# Designing a minibinder against a LysR family helix-turn-helix protein

A protein surface that mixes hydrocarbon with charge poses a dilemma: covering the nonpolar parts is favorable, but any polar group covered along with them loses its water and needs a new partner. This site, on a regulatory helix-turn-helix LysR family protein from Stella, was such a mixture, spread over helices, strands and loops. The binder was a 64-residue minibinder. All structures and binding effects here are computational predictions, with no experimental measurements behind them.

Target sequence: MSDMDLRQQLRYRTLAAFRLTVETRSATRAAEVLGITQPAVSQLLAGLERAVGFQLFSRGAGRRLEPTGEARLLLEHVSRVLDAMGGLERLAKSLAGAEGRLEDRPIGTPRAWHQQPAE

Starting binder: SLAERVRQAAETFLQILDESGNIKTARFAYIDSLPPELEEELDRIVEEGDLEKARAFFEKYASQ

Modelled complex:
Amino acid sequence: MSDMDLRQQLRYRTLAAFRLTVETRSATRAAEVLGITQPAVSQLLAGLERAVGFQLFSRGAGRRLEPTGEARLLLEHVSRVLDAMGGLERLAKSLAGAEGRLEDRPIGTPRAWHQQPAE
Amino acid sequence: SLAERVRQAAETFLQILDESGNIKTARFAYIDSLPPELEEELDRIVEEGDLEKARAFFEKYASQ
Repeated sequence: MSDMDLRQQLRYRTLAAFRLTVETRSATRAAEVLGITQPAVSQLLAGLERAVGFQLFSRGAGRRLEPTGEARLLLEHVSRVLDAMGGLERLAKSLAGAEGRLEDRPIGTPRAWHQQPAE
Repeated sequence: SLAERVRQAAETFLQILDESGNIKTARFAYIDSLPPELEEELDRIVEEGDLEKARAFFEKYASQ
């Protein structure tokens, strides 16, 4: 059960919400950056915390969110995963751009016959 | 409004509690969402593990 639950929580939105909350110390700010609601961030963080089995944040002075030691160690690996996803995205965009966008045929492109824009 | 924020926190709190079975994990429902004095009171309730107090808290402040 927990192995399956952890695998389900290891996805971009959950990991991004975690990293942003560590960086900003604010679930509200993380939500703004991700373009989702604060309750959605809360659900993502709760799901991750449940899956890993340890607390991700405590309250620091002045009620600020403080990442736990476990969360800081987890963040090191989360950051590598997120960076790798970014690299994959950049590679995919580069490959699509090198061939000319399959759905967007600018004027005079020699490869226009491969892909027609939706009319 | 404060009442809308409290109602939203209550909904999220109950959802997380139901899914996780852990009242402390449900604290994410109100972190950075409510005025500091209300979050402090909820933190005490959550530390005690007192679900009935949490329910009463949410009912009190959601019913402006």

Each round applied binder mutations to the baseline, the best design up to that point.

## Round 1: T12H/S20D/F28V/D32I

T12H/S20D/F28V/D32I ranked worse than the starting design, and no reliable bound structure emerged. Binder F28, on helix 2, had lain against target S42, L45, A46, E49 and F57, a spread that valine probably could not cover. Binder D32 had hydrogen-bonded to the backbone of target A27, which an isoleucine side chain cannot do. The mutations on helix 1 may also have contributed.

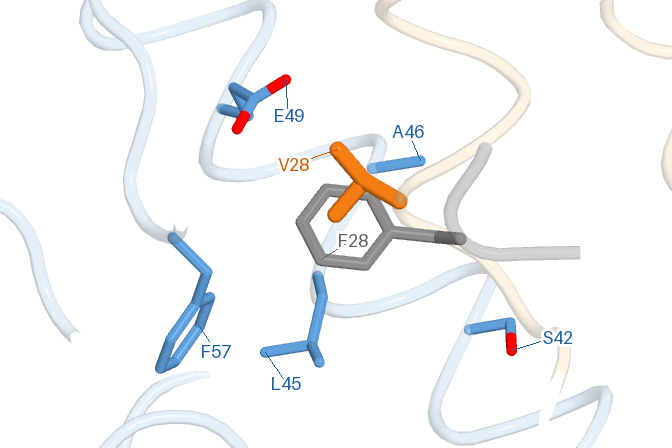
F28V overlaid on the earlier pose near target L45, A46 and F57, with the old side chain gray, the new one orange and target residues blue. Each close-up shows one of several predicted models, with close polar atoms joined by dashes; the text follows the consensus of the predictions, so the two can differ.

## Round 2: Q15L/T25I

Q15L/T25I outperformed the baseline in silico by a wide margin and replaced it. On helix 2, I25 gave up threonine's hydrogen bond to target E49 but packed against A46, E49 and R50. Charged side chains have hydrocarbon stems, which plausibly suited isoleucine. On helix 1, L15 lost the hydrogen bond to target Q43 and only grazed it. Position 25 therefore seemed the likelier source of the gain, though it was not tested alone.

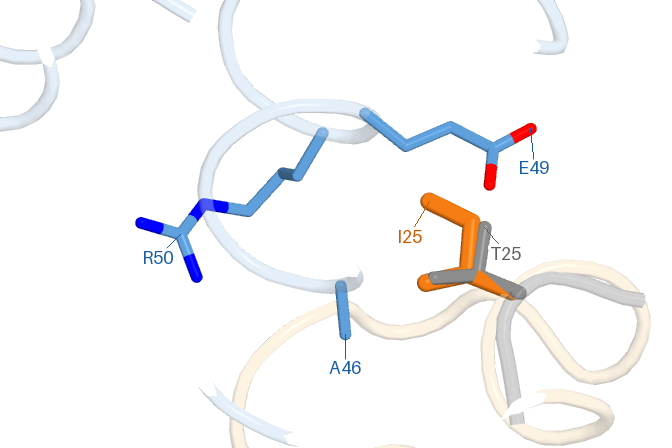
T25I beside target A46, E49 and R50.

## Round 3: L15F/I16T/I25D/R27Q

L15F/I16T/I25D/R27Q was computed to be strongly unfavorable, leaving the binding mode uncertain. Binder I16 and I25 had both covered target A46, and both became polar. Binder R27 had formed a salt bridge with target E49. Neutralizing it while adding a nearby aspartate probably turned attraction into repulsion.

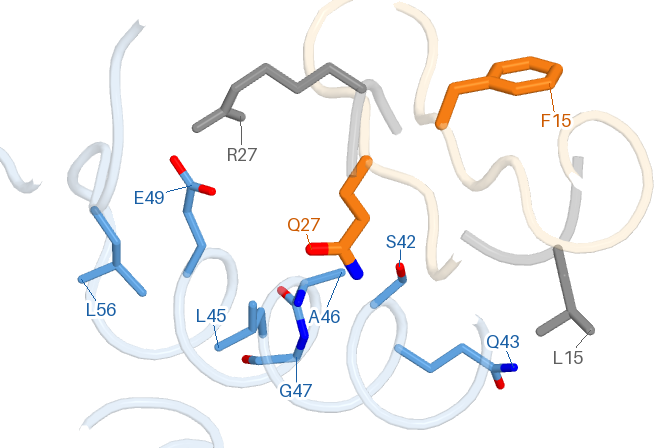
R27Q and L15F superimposed on the earlier pose, with target Q43, A46 and E49.

## Round 4: Q8L/L14F/L15Q/F28Y

Q8L/L14F/L15Q/F28Y ranked better and became the baseline. Binder Y28 kept the contacts of phenylalanine and added a hydrogen bond to target E49, so one side chain served both nonpolar and charged neighbors. On helix 1, the restored Q15 regained its hydrogen bond to target Q43, and L8 rested on target P39 as glutamine had. Position 14 made no persistent target contact before or after. The credit could not be divided among the four.

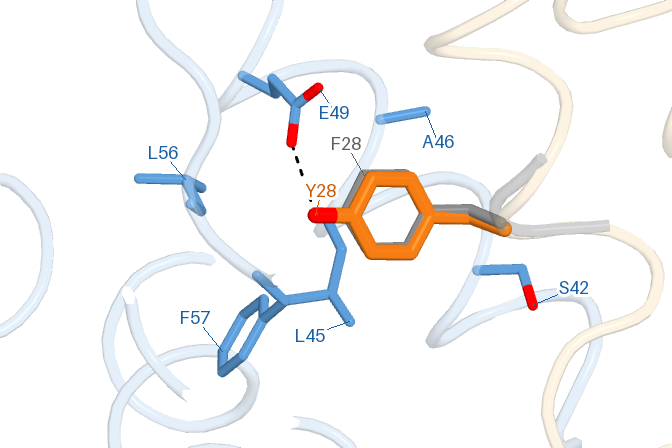
F28Y among target S42, L45, A46, E49 and F57.

## Round 5: T12N/I25N

T12N/I25N underperformed in silico. Both asparagines found hydrogen bonds, N12 to target Q43 and N25 to target E49, but isoleucine's packing on A46, E49 and R50 was lost. Exposed hydrogen bonds compete with water, and these apparently did not repay the lost nonpolar contact.

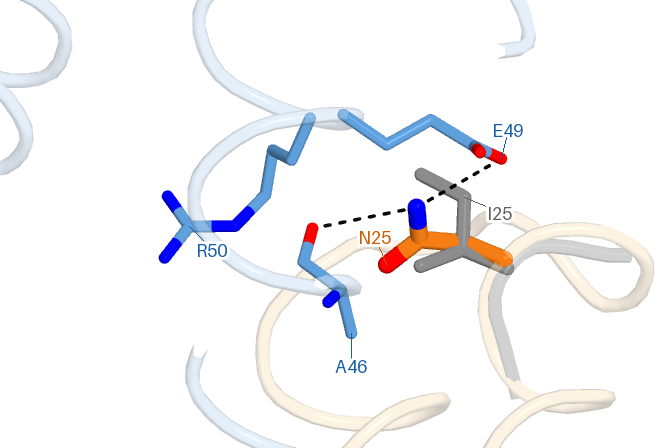
I25N next to target A46, E49 and R50.

## Round 6: I25Y/Y28I/P36D/D43W

I25Y/Y28I/P36D/D43W ranked much worse and could not be placed confidently on the target. Exchanging the residues at 25 and 28 kept the composition of helix 2 but took the ring away from target L45 and F57. On helix 3, D43W removed the acid that had paired with target R59 and R63. P36 had been peripheral, and no single cause could be separated out.

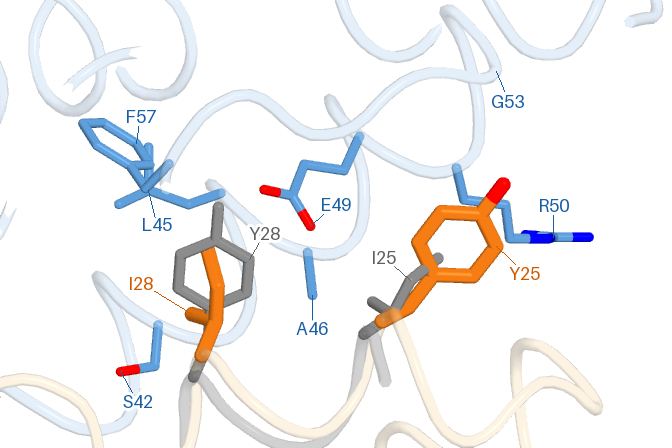
Y28I and I25Y with target L45, A46, E49, R50 and F57.

## Round 7: S1D/T12V/Y30L/S33Y

S1D/T12V/Y30L/S33Y underperformed severely in silico, with no dependable pose. Binder S33, in the loop after helix 2, had hydrogen-bonded to target Q38, and tyrosine may have been too large there. The other three positions had touched the target lightly or not at all, so their contacts explained little.

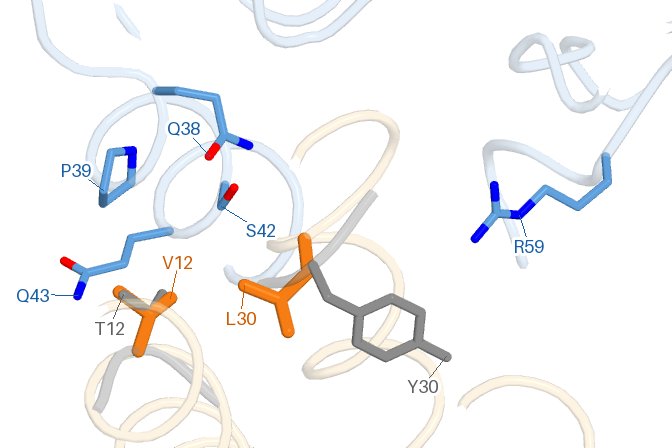
T12V and Y30L laid onto the earlier pose near target P39, S42, Q43 and R59.

## Round 8: I25Y/Y28D

The pair I25Y/Y28D was computed to be highly unfavorable, and its placement was unresolved. Aspartate replaced the ring that had covered target L45, A46 and F57, and would have brought a negative charge close to target E49. Tyrosine may also have crowded position 25.

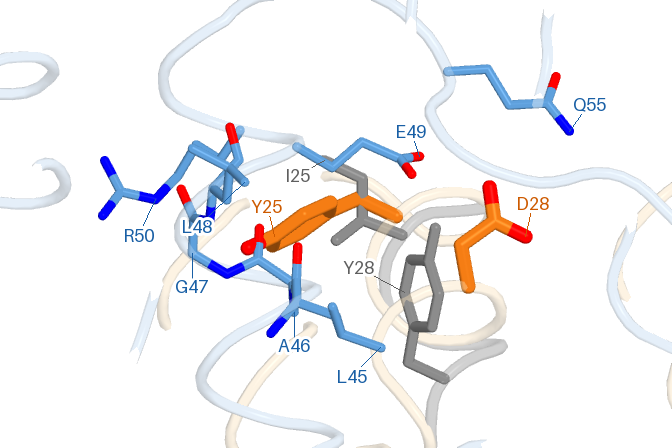
Y28D and I25Y overlaid on the earlier pose, with target L45, A46, E49 and R50.

## Round 9: L8F/E19A

L8F/E19A ranked far below the baseline. Binder F8 no longer held the contact that leucine had made with target P39. A19 gained a backbone hydrogen bond to target R50 but lacked the charge of glutamate, which had lain loosely beside that arginine. Farther away, binder E39 lost its salt bridge to target R63.

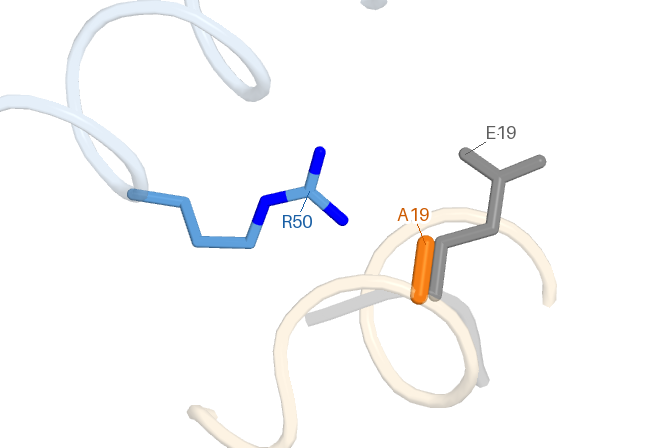
E19A beside target R50.

## Round 10: L8F/I31H

L8F/I31H underperformed badly in silico. F8 again failed to engage target P39, suggesting that the ring fitted less well than leucine. In the binder loop, I31 had packed on target R59 and L65 and made a backbone hydrogen bond to Q38. The more polar histidine retained only the L65 contact.

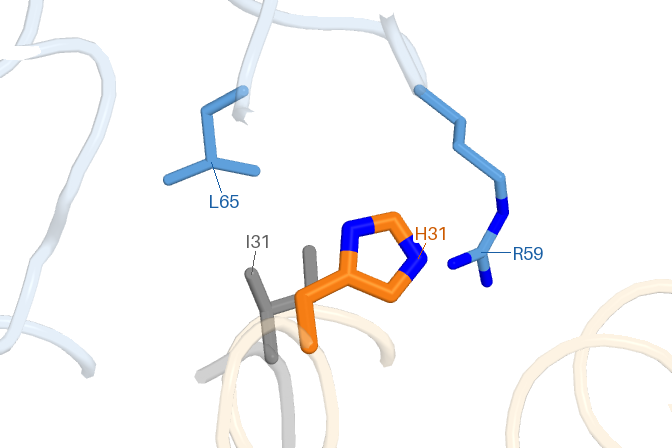
I31H with target R59 and L65.

## Round 11: L8V/I25V/I31V/E39R

L8V/I25V/I31V/E39R was computed to be unfavorable. V25 and V31 kept their packing partners, although the backbone hydrogen bond of V31 moved to target R59, and the shorter V8 scarcely reached target P39. On helix 3, E39R replaced salt bridges to target R59 and R63 with a positive charge next to R59. That repulsion and the smaller side chains probably outweighed new packing by binder T12 and D32.

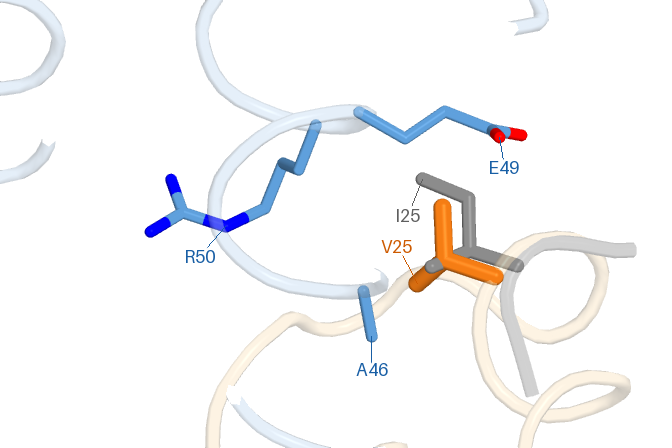
I25V against target A46, E49 and R50.

## Round 12: E19Q/R27K

E19Q/R27K ranked much worse. Binder K27 preserved both the salt bridge to target E49 and the hydrogen bond to the F57 backbone, while Q19 remained marginal. Binder E39 again lost its link to target R63. These contacts did not account for so large a drop, though arginine's geometry or the charge at 19 may have mattered.

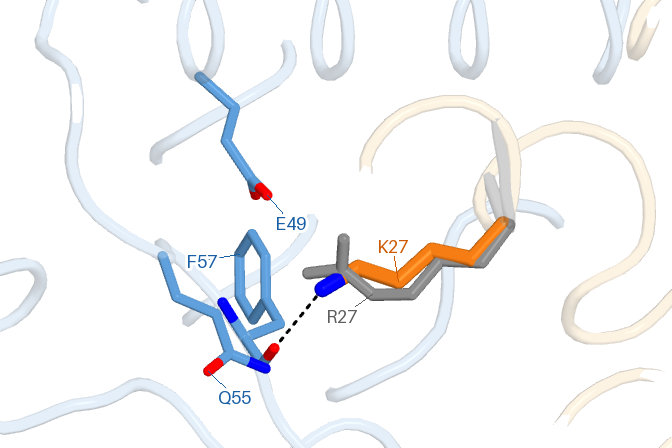
R27K near target E49, Q55 and F57.

## Round 13: Q15K/A29G

Q15K/A29G outperformed the baseline in silico and was carried forward. Binder K15 kept the hydrogen bond to target Q43 and also packed against it, as lysine's long stem allows. G29 gave up a faint contact with target S42. Binder T12 now packed on target P39, and binder D32 gained a hydrogen bond to the backbone of target T28. Removing the methyl group may have let the binder settle closer, but neither mutation was isolated.

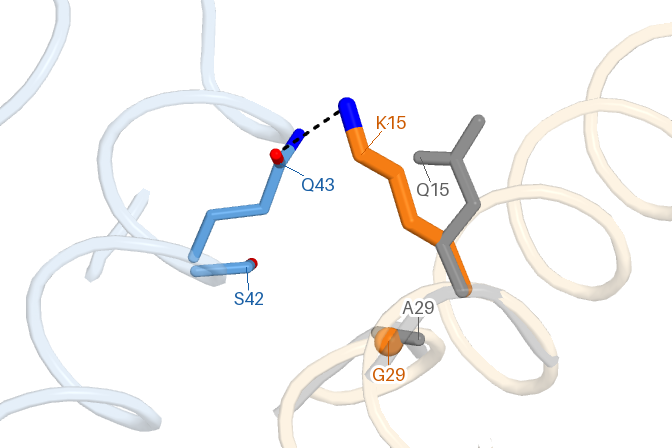
Q15K and A29G with target S42 and Q43.

## Round 14: Y28F/S33I

Y28F/S33I ranked worse. Each mutation removed a hydroxyl and its hydrogen bond, to target E49 from position 28 and to target Q38 from position 33. F28 kept the ring's packing and I33 leaned on Q38, but nonpolar contact apparently did not compensate.

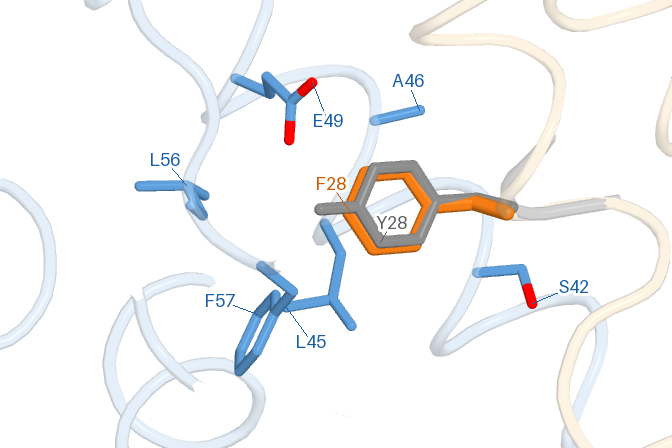
Y28F among target S42, L45, A46, E49 and F57.

## Round 15: R27F/E39R

R27F/E39R was computed to be very unfavorable. Binder F27 lost arginine's bonds to target E49 and the F57 backbone, and lay against target R59 instead. Binder R39 traded a salt bridge with R59 for a like-charge approach to target R64. Binder I31 and S33 both let go of target Q38, and I31 of R59, suggesting that the disturbance spread into the loop.

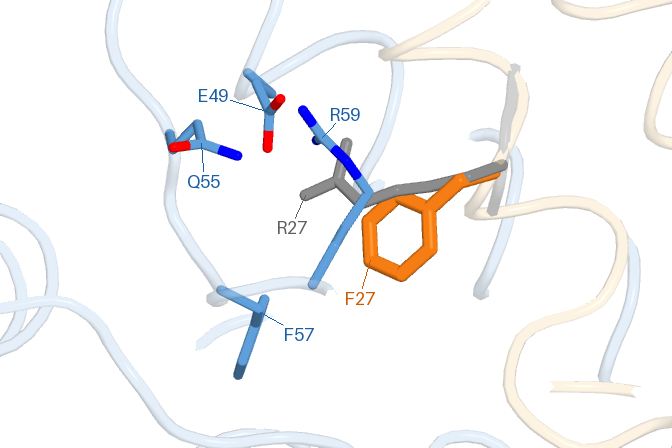
R27F with target E49, Q55, F57 and R59.

## Round 16: E19F/S20G/Y28I/I31V

E19F/S20G/Y28I/I31V underperformed heavily in silico and yielded no trustworthy complex. As in every earlier loss of the ring at binder position 28, the pose became uncertain, though other mutations always accompanied that loss. Here they also altered both helix 1 residues near target R50 and shortened the side chain against target L65.

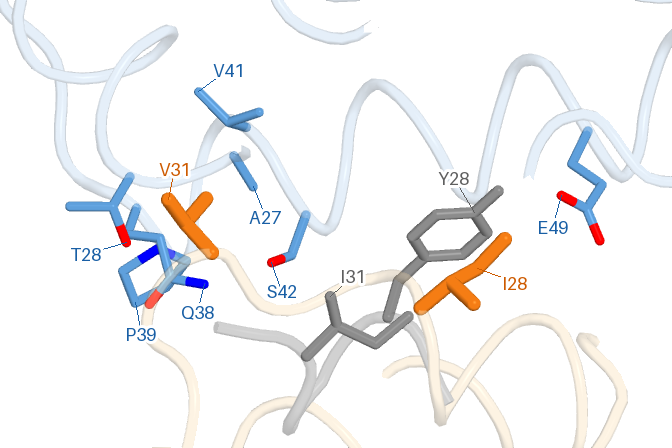
Y28I and I31V superimposed on the earlier pose, with target Q38, S42 and E49.

## Round 17: E19K/D32T

E19K/D32T ranked far worse, without a well-defined pose. Binder D32 had hydrogen-bonded to target S26 and the backbone of target A27 and T28. Carboxylates are well suited to backbone NH groups, and neutral threonine probably could not reproduce that arrangement. K19 would also have put a positive charge near target R50.

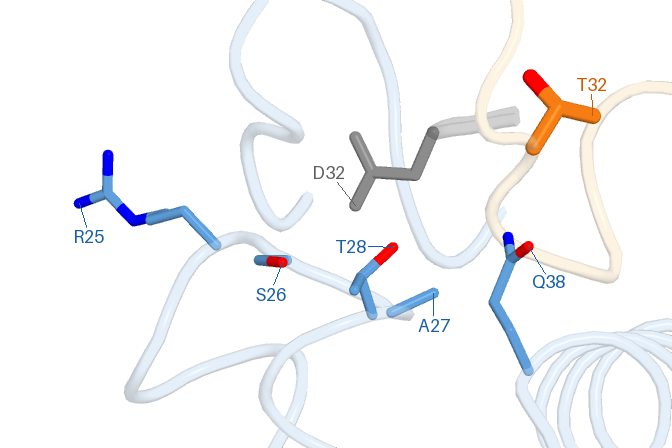
D32T laid onto the earlier pose beside target S26, A27 and T28.

## The best design

The round 13 design was the best overall. It carried Q8L/L14F/Q15K/T25I/F28Y/A29G relative to the start, ranked far better than that design, and had a confidently predicted interface.

Final binder: SLAERVRLAAETFFKILDESGNIKIARYGYIDSLPPELEEELDRIVEEGDLEKARAFFEKYASQ

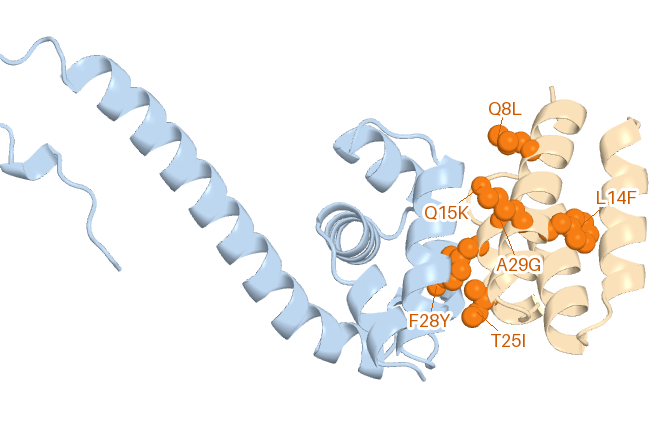
The final complex, with the target pale blue, the binder pale orange and side chains that differ from the start as orange spheres.

## What the predictions favor

Because mutations came in groups, these preferences are inferences. The predictions favor an aromatic ring at binder position 28, over target L45, A46 and F57, preferably tyrosine with its hydrogen bond to E49. Isoleucines at binder 16 and 25 cover target A46, another at 31 meets R59 and L65, and leucine at 8 suits P39.

Around that core, the predictions favor matched polar partners: binder R27 for target E49 and the F57 backbone, K15 for target Q43, S33 for target Q38, and D32 for the target stretch from S26 to T28. Acids at binder 39 and 43 complement target R59. Binder E19 also seems worth keeping despite its light contact, since every variant that replaced it ranked far worse.

The changes to avoid are loss of the ring at 28, polar or aromatic residues at 25, phenylalanine at 8, replacement of R27 or D32, and positive charge at 19 or 39, where the binder faces the target's arginines.